# Tuning a minibinder against a VRR-NUC domain-containing protein

Target, a VRR-NUC domain-containing protein from Bacteroidales: MKRDEDHIQETCVRWYRLVHRDKMITSFPAGYVFGGDATKRAILGKRMKDMGYMKGVPDLFIPHANRFYHGMFIEMKTPKGRLSPEQKESIRRLESENYKCTVCRSLDEFMKAVNEYMDAI

Starting binder, 65 residues: SDDSPATRRELAAQAAVVFKALFGQPKNLKRAEKNMKEFPAKELRETLAIFSRFYERMVKEALGQ

Predicted complex (target, then binder):
């Protein structure tokens, strides 16, 4: 079964592509990239880091500037999910570079945040 | 892999019903319905599957299950 965060994210992305069909959205697969046993995970982890992968990046990126920001990053969480230290630091750095960063815990929050962002284009 | 116009219309109609149930009457409903008419049947089936699973989860949570 998919994790609750993955289920929420999947639904949000489908809604986005349905409603904002002419706009891009991409994901950064931070929470599941490394399968297999511990040795295989370590090798893949080093490989991904060498390829430029960075831990703590928000789940979704909308690469469209609006009047106020260069783009929007969205972290998907369950209602009780907490940000990791790496996620908090990544958000802080992105906001300092004038990206919008939003944590969404439901489909409703995602839709509201994205619609508000897109209305300011 | 039936991608006929009739199949697309039927799937789009089903997706619109589930969309409305999940999202109420959002300001984007009309746009979503228009866009679904341009989807191939595969994409509509995927959309239905995703929305239906999420809807079932919402119902289970509302019933305390």
């Amino acid at each position: 079964m998919k994790r609750d965060e993955d289920h929420i994210q999947e639904t949000c992305v489908r809604w986005y592509r349905l409603v904002h069909r002419d706009k891009m959205i991409t994901s950064f697969p931070a929470g599941y990239v490394f399968g297999g046993d511990a040795t295989k995970r370590a090798i893949l982890g080093k490989r991904m880091k060498d390829m430029g992968y960075m831990k703590g990046v928000p789940d979704l990126f909308i690469p469209h500037a609006n009047r106020f920001y260069h783009g929007m990053f969205i972290e998907m969480k369950t209602p009780k999910g907490r940000l990791s230290p790496e996620q908090k630091e990544s958000i802080r750095r992105l906001e300092s570079e004038n990206y919008k960063c939003t944590v969404c815990r439901s489909l409703d929050e995602f839709m509201k945040a994205v619609n508000e962002y897109m209305d300011a284009i | 892999s039936d991608d006929s116009p009739a199949t697309r219309r039927e799937l789009a109609a089903q997706a619109a019903v589930v969309f409305k149930a999940l999202f109420g009457q959002p300001k984007n409903l009309k746009r979503a319905e228009k866009n679904m008419k341009e989807f191939p049947a595969k994409e509509l089936r995927e959309t239905l599957a995703i929305f239906s699973r999420f809807y079932e989860r919402m119902v289970k949570e509302a019933l305390g299950q």

The site is mostly helical. Target W15, L18, V19, L107 and M111 provide hydrophobic surface, alongside charged E10, R14, R21 and D119. The binder meets them with three helices and their connecting loops.

All structures and binding outcomes here are computational estimates, and none has been measured. Each trial makes one mutation in the baseline, the best binder so far.

## Trial 1

Is the variant with F to N at position 19 predicted to retain, exceed or fall short of the baseline's binding?

It falls short. In helix 1, F19 rests against target W15, L18 and V19. The variant cannot be placed reliably, but a small polar amide probably covers this hydrophobic patch poorly.

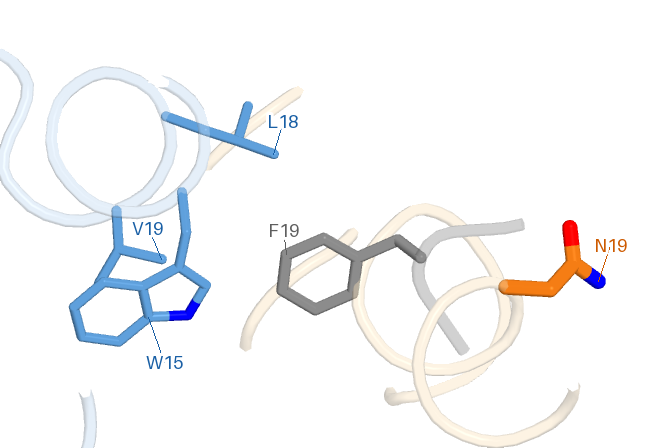
F (gray) to N (orange) at position 19, overlaid on the baseline pose, with target W15, L18 and V19 in blue. In every panel, a dashed line is a polar contact in that particular model; the discussion ignores those that don't recur across predictions.

## Trial 2

Relative to the baseline, would A to L at position 32 be expected to raise or lower binding?

Lower it, most likely. A32 in helix 2 sets its methyl group against target L18. Leucine's placement is uncertain, though it may be too bulky for the space.

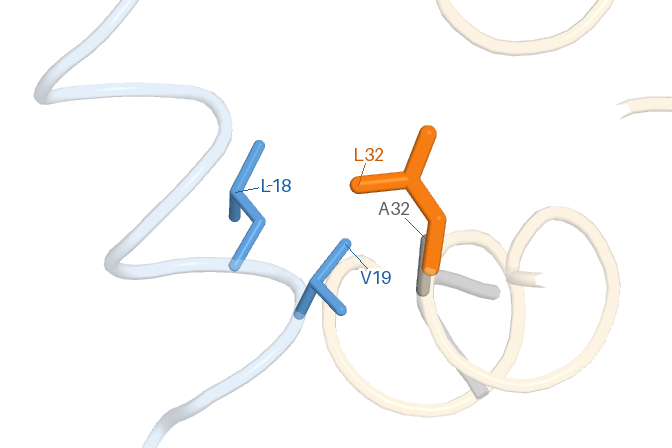
A to L at position 32, with target L18 and V19.

## Trial 3

Does I to V at position 50 make the modelled binder stickier?

No, it is predicted to be about equally sticky, and I50 stays. This helix 3 residue lies against target E10, T11 and R14. Valine is similarly branched and nonpolar, so it may do the same job, although its pose is unresolved.

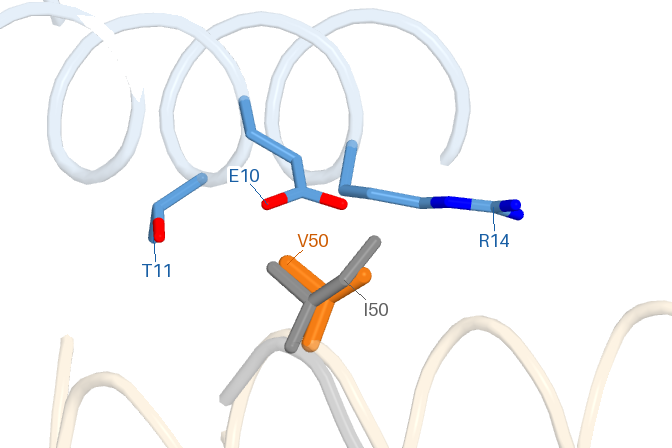
I to V at position 50, with target E10, T11 and R14.

## Trial 4

With F to G at position 51, does predicted binding match, exceed or fall short of the baseline's?

It falls short. F51 reaches from helix 3 to target T11, R14 and L18. No dependable pose emerges, but glycine presumably leaves a cavity and may loosen the helix.

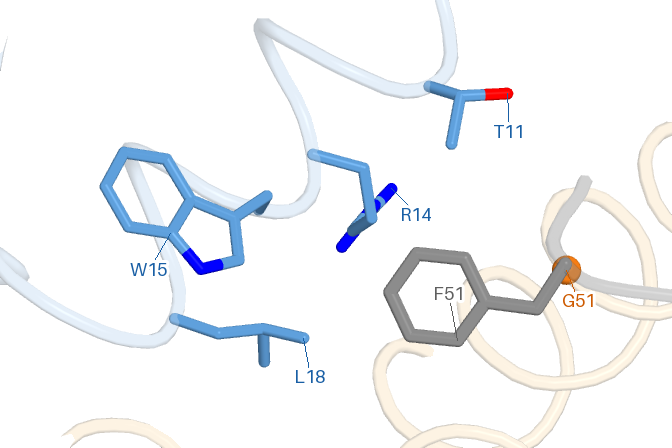
F to G at position 51, with target T11, R14, W15 and L18.

## Trial 5

Would F to R at position 51 be expected to raise or lower binding?

Lower it, most likely. Arginine's contacts are uncertain. A positive charge probably fits poorly where the ring meets hydrophobic L18 and positive R14 on the target.

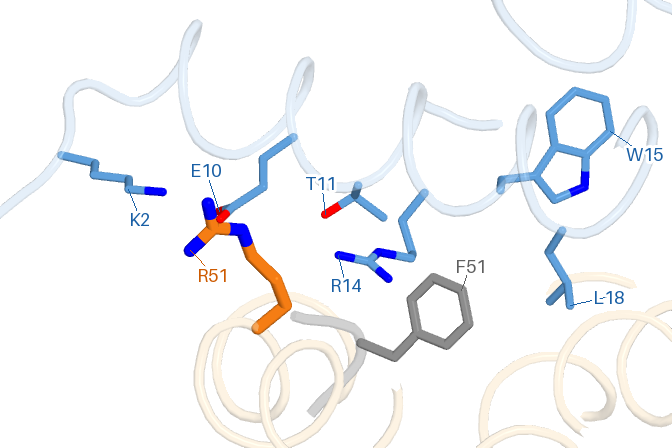
F to R at position 51, overlaid on the baseline pose near target T11, R14, W15 and L18.

## Trial 6

Does N to Y at position 35 make the binder stickier in the prediction?

No, it is modelled as less sticky. N35 in helix 2 hydrogen-bonds to the backbone of target L18 and leans on target R21. Tyrosine has no settled placement, but is probably too long to reproduce that bond.

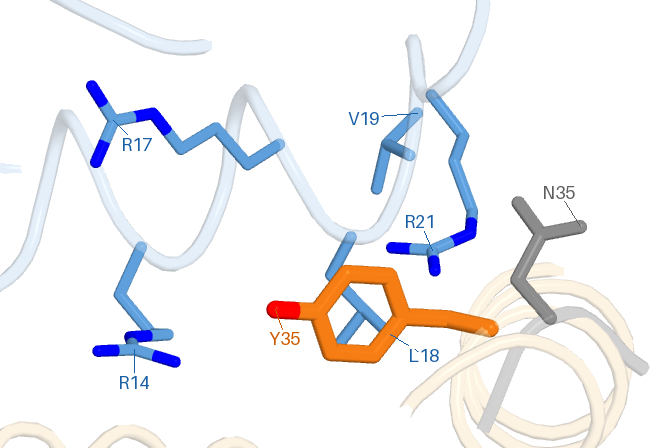
N to Y at position 35, overlaid on the baseline pose near target L18, V19 and R21.

## Trial 7

Is the variant with F to E at position 39 expected to retain, exceed or fall short of the baseline's binding?

It falls short. From a binder loop, F39 covers target L18 and R21. Glutamate could in principle pair with the arginine, but the variant's pose is uncertain, and lost nonpolar contact may matter more.

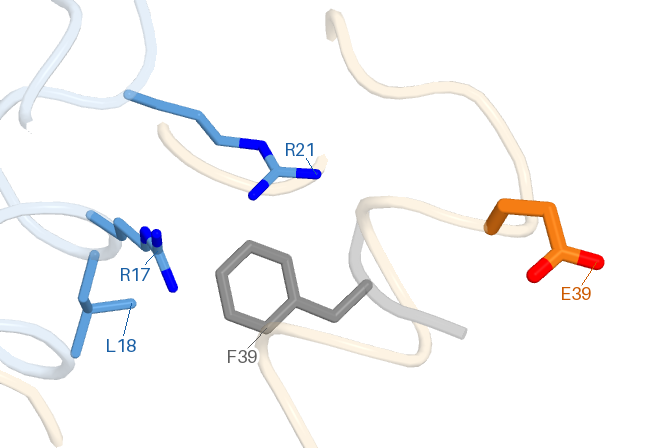
F to E at position 39, overlaid on the baseline pose near target R17, L18 and R21.

## Trial 8

Should I to R at position 50 raise or lower predicted binding?

Lower it, most likely. Isoleucine lies across target E10, T11 and R14, whereas arginine cannot be confidently located. Repulsion from R14 or poorer packing may outweigh any attraction to E10.

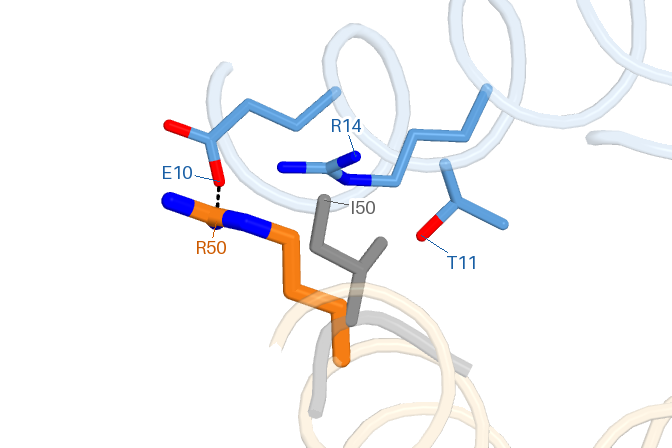
I to R at position 50, with target E10, T11 and R14.

## Trial 9

Does F to D at position 39 make the modelled binder stickier?

No, it is predicted to be less sticky. The pose is again unclear. Like glutamate, aspartate probably cannot replace the ring's nonpolar contact with target L18 and R21.

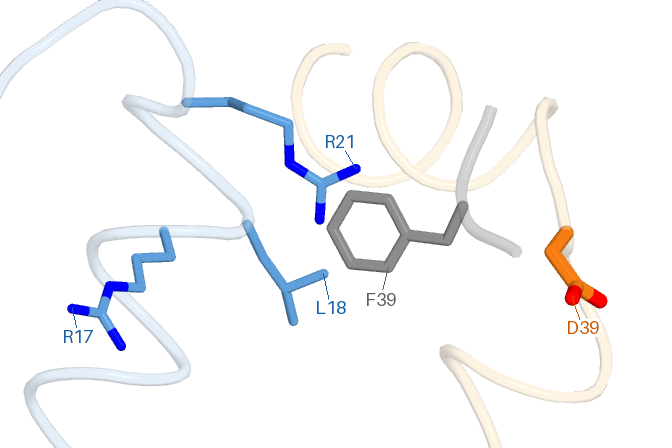
F to D at position 39, with target R17, L18 and R21.

## Trial 10

With F to L at position 23, does computed binding match, exceed or fall short of the baseline's?

It falls short. F23, in a binder loop, nestles against target W15, L107 and M111. Leucine's shape may suit this spot less well, though there is no reliable pose to confirm that.

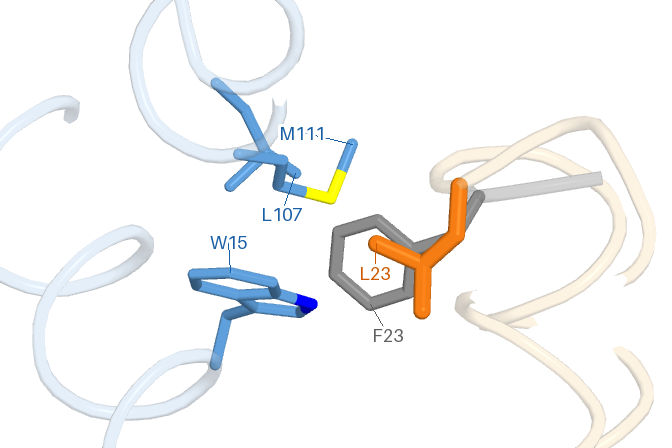
F to L at position 23, with target W15, L107 and M111.

## Trial 11

Would R to E at position 57 be expected to raise or lower binding?

Neither; predicted binding is about unchanged, so R57 stays. In helix 3, arginine forms a salt bridge with target D4, while glutamate touches target R3 and hydrogen-bonds to target H7. Binder R53 trades its bridge to target E10 for contact with H7, and binder N28 loses its hydrogen bond to target N115. The gains and losses may cancel.

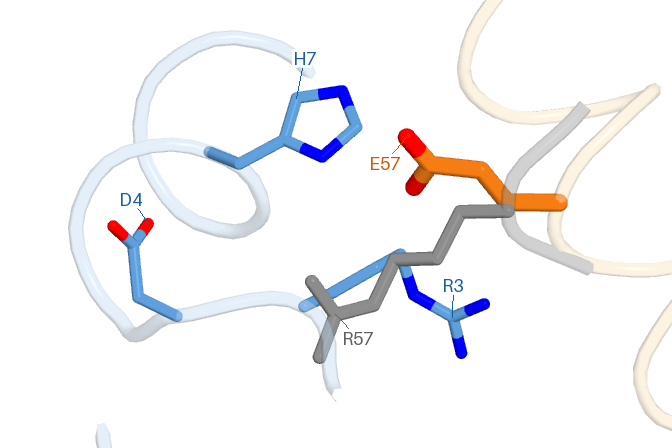
R to E at position 57, with target R3, D4 and H7.

## Trial 12

Does I to F at position 50 make the modelled binder stickier?

No, it is predicted to be about equally sticky, so I50 remains. The ring keeps target E10, T11 and R14 and adds H7. Binder F23 gains target L18 but loses L107, and binder F19 loses target W15 and V19, possibly offsetting the added contact.

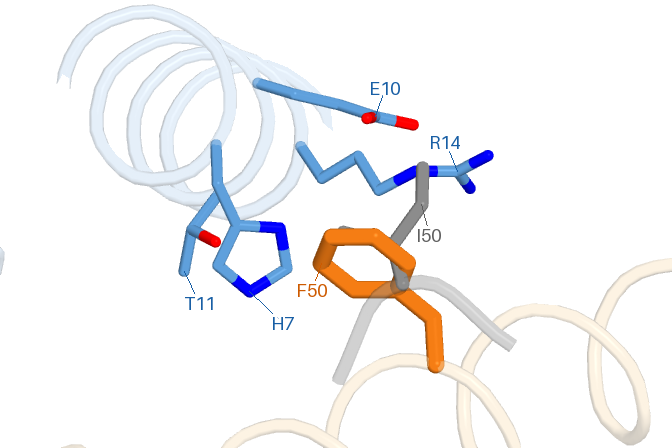
I to F at position 50, with target H7, E10, T11 and R14.

## Trial 13

Is the variant with F to K at position 23 predicted to retain, exceed or fall short of the baseline's binding?

It exceeds it and becomes the baseline. Lysine gives up the ring's contacts with target W15 and L107 and only grazes M111. Meanwhile, binder L22, Q25 and N28 pick up target L107, N115 and W15, respectively. The benefit may come from these neighbours settling closer.

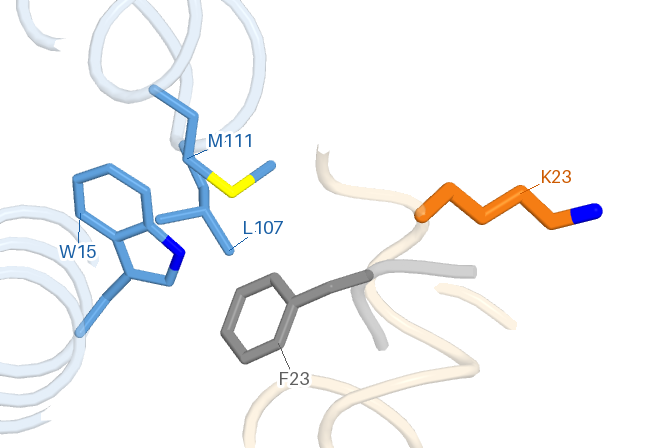
F to K at position 23, with target W15, L107 and M111.

## Trial 14

Relative to this baseline, would T to D at position 47 be expected to raise or lower binding?

Lower it, most likely, and by a lot. T47 in helix 3 both hydrogen-bonds to and rests against target R14. Aspartate offers a complementary charge but yields no trustworthy pose, so threonine's fit may matter more than charge.

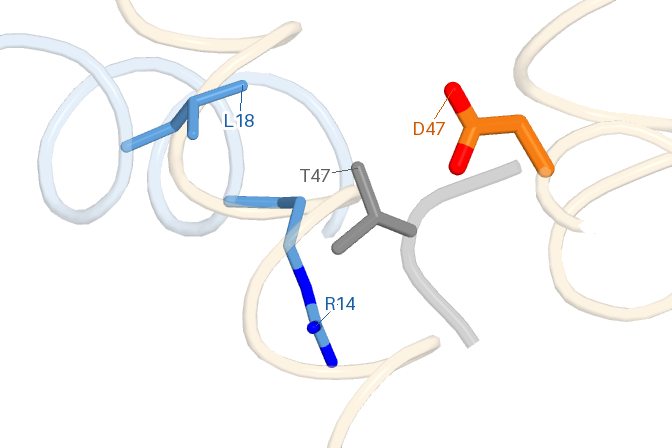
T to D at position 47, overlaid on the baseline pose near target R14 and L18.

## Trial 15

Does F to M at position 39 make the modelled binder stickier?

Yes, it is predicted to be far stickier, and M39 is carried forward. Both residues touch target L18 and R21, so the contacts alone do not explain the gain. Flexible methionine may fit more closely while keeping the nonpolar character that glutamate and aspartate lack.

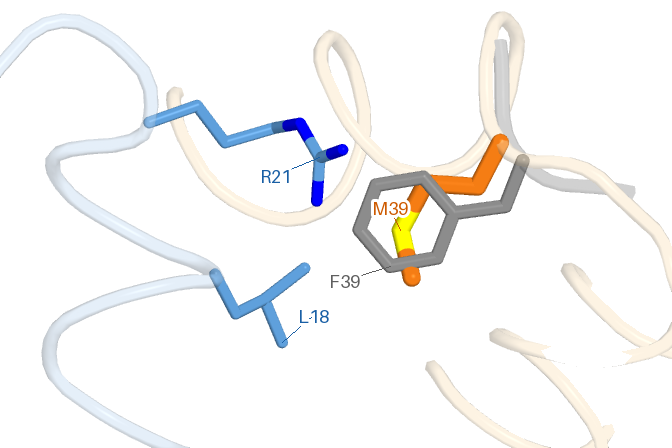
F to M at position 39, with target L18 and R21.

## Trial 16

With Q to T at position 25, does predicted binding match, exceed or fall short of the baseline's?

It falls short. Q25, in a binder loop, lies against target N115. Threonine only brushes that residue, probably because it is shorter.

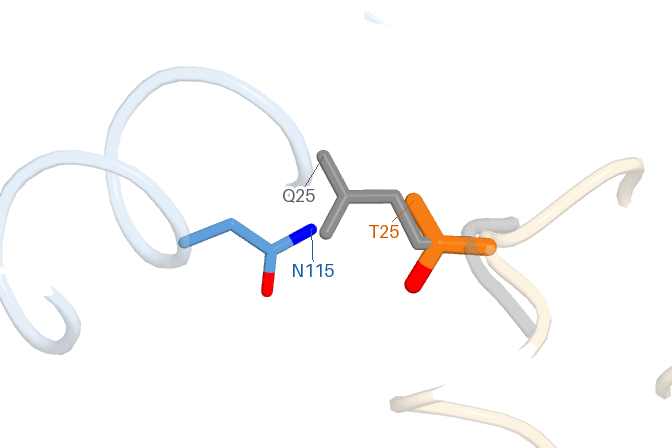
Q to T at position 25, with target N115.

## Trial 17

Would F to W at position 51 be expected to raise or lower binding?

Lower it, most likely, and sharply. In the current baseline, F51 touches target T11, R14, W15 and L18, and so does tryptophan. Binder F54 gains target I8, while binder N28 loses target W15. These shifts hardly explain so large a drop, but the bigger ring may crowd the interface.

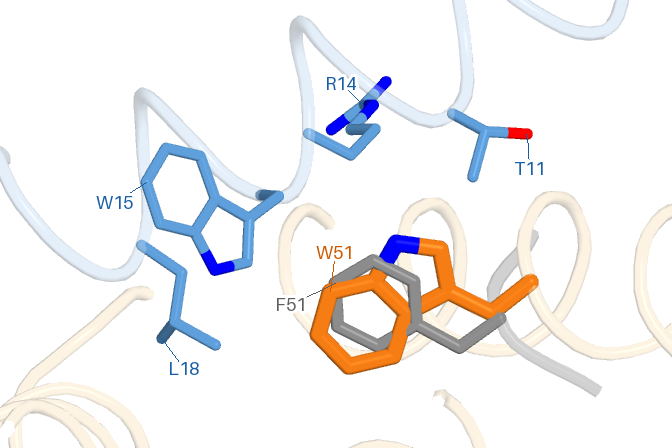
F to W at position 51, with target T11, R14, W15 and L18.

## Trial 18

Does A to I at position 15 make the modelled binder stickier?

Yes, it is predicted to be stickier, and I15 is kept. A15 in helix 1 has no consistent target contact, and isoleucine only skims target L18, so the effect may be indirect. Binder K27 and F54 gain target N115 and I8, respectively, and binder N35 adds a hydrogen bond to the backbone of target V19. Binder Q25 loses target N115, and binder R53 its bridge to target E10.

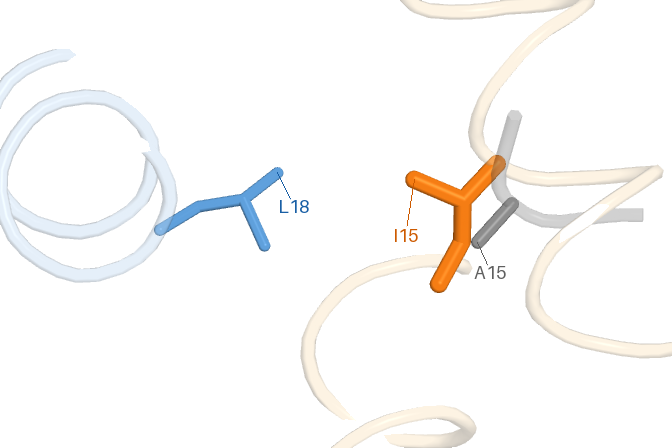
A to I at position 15, with target L18.

## What this target wants from a binder

The best design is: SDDSPATRRELAAQIAVVFKALKGQPKNLKRAEKNMKEMPAKELRETLAIFSRFYERMVKEALGQ

It combines A to I at position 15, F to K at position 23 and F to M at position 39. Its predicted binding is far better than the starting binder's, and its interface is confidently modelled.

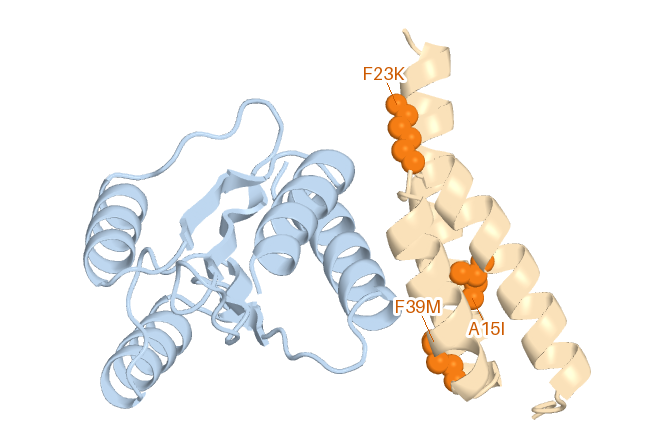
The final complex, with the target pale blue, the binder pale orange and side chains that differ from the start as orange spheres.

The predictions favor well-fitted nonpolar side chains around target W15, L18 and V19: phenylalanine at binder positions 19 and 51, small alanine at 32 and flexible methionine at 39. They also favor compact hydrogen-bonding residues, with binder N35 reaching the target backbone and binder T47 holding target R14. Binder K23 and I15 seem to help through other residues' contacts, and glutamine is preferred to threonine at 25. Position 50 tolerates isoleucine, valine or phenylalanine, and 57 accepts arginine or glutamate.

In the binder, the predictions disfavor acids at 39, aspartate at 47 and arginine at 50 or 51, even where an opposite charge lies nearby. They also argue against asparagine at 19, leucine at 23, extra bulk at 32 or 35, and either removing or enlarging the ring at 51.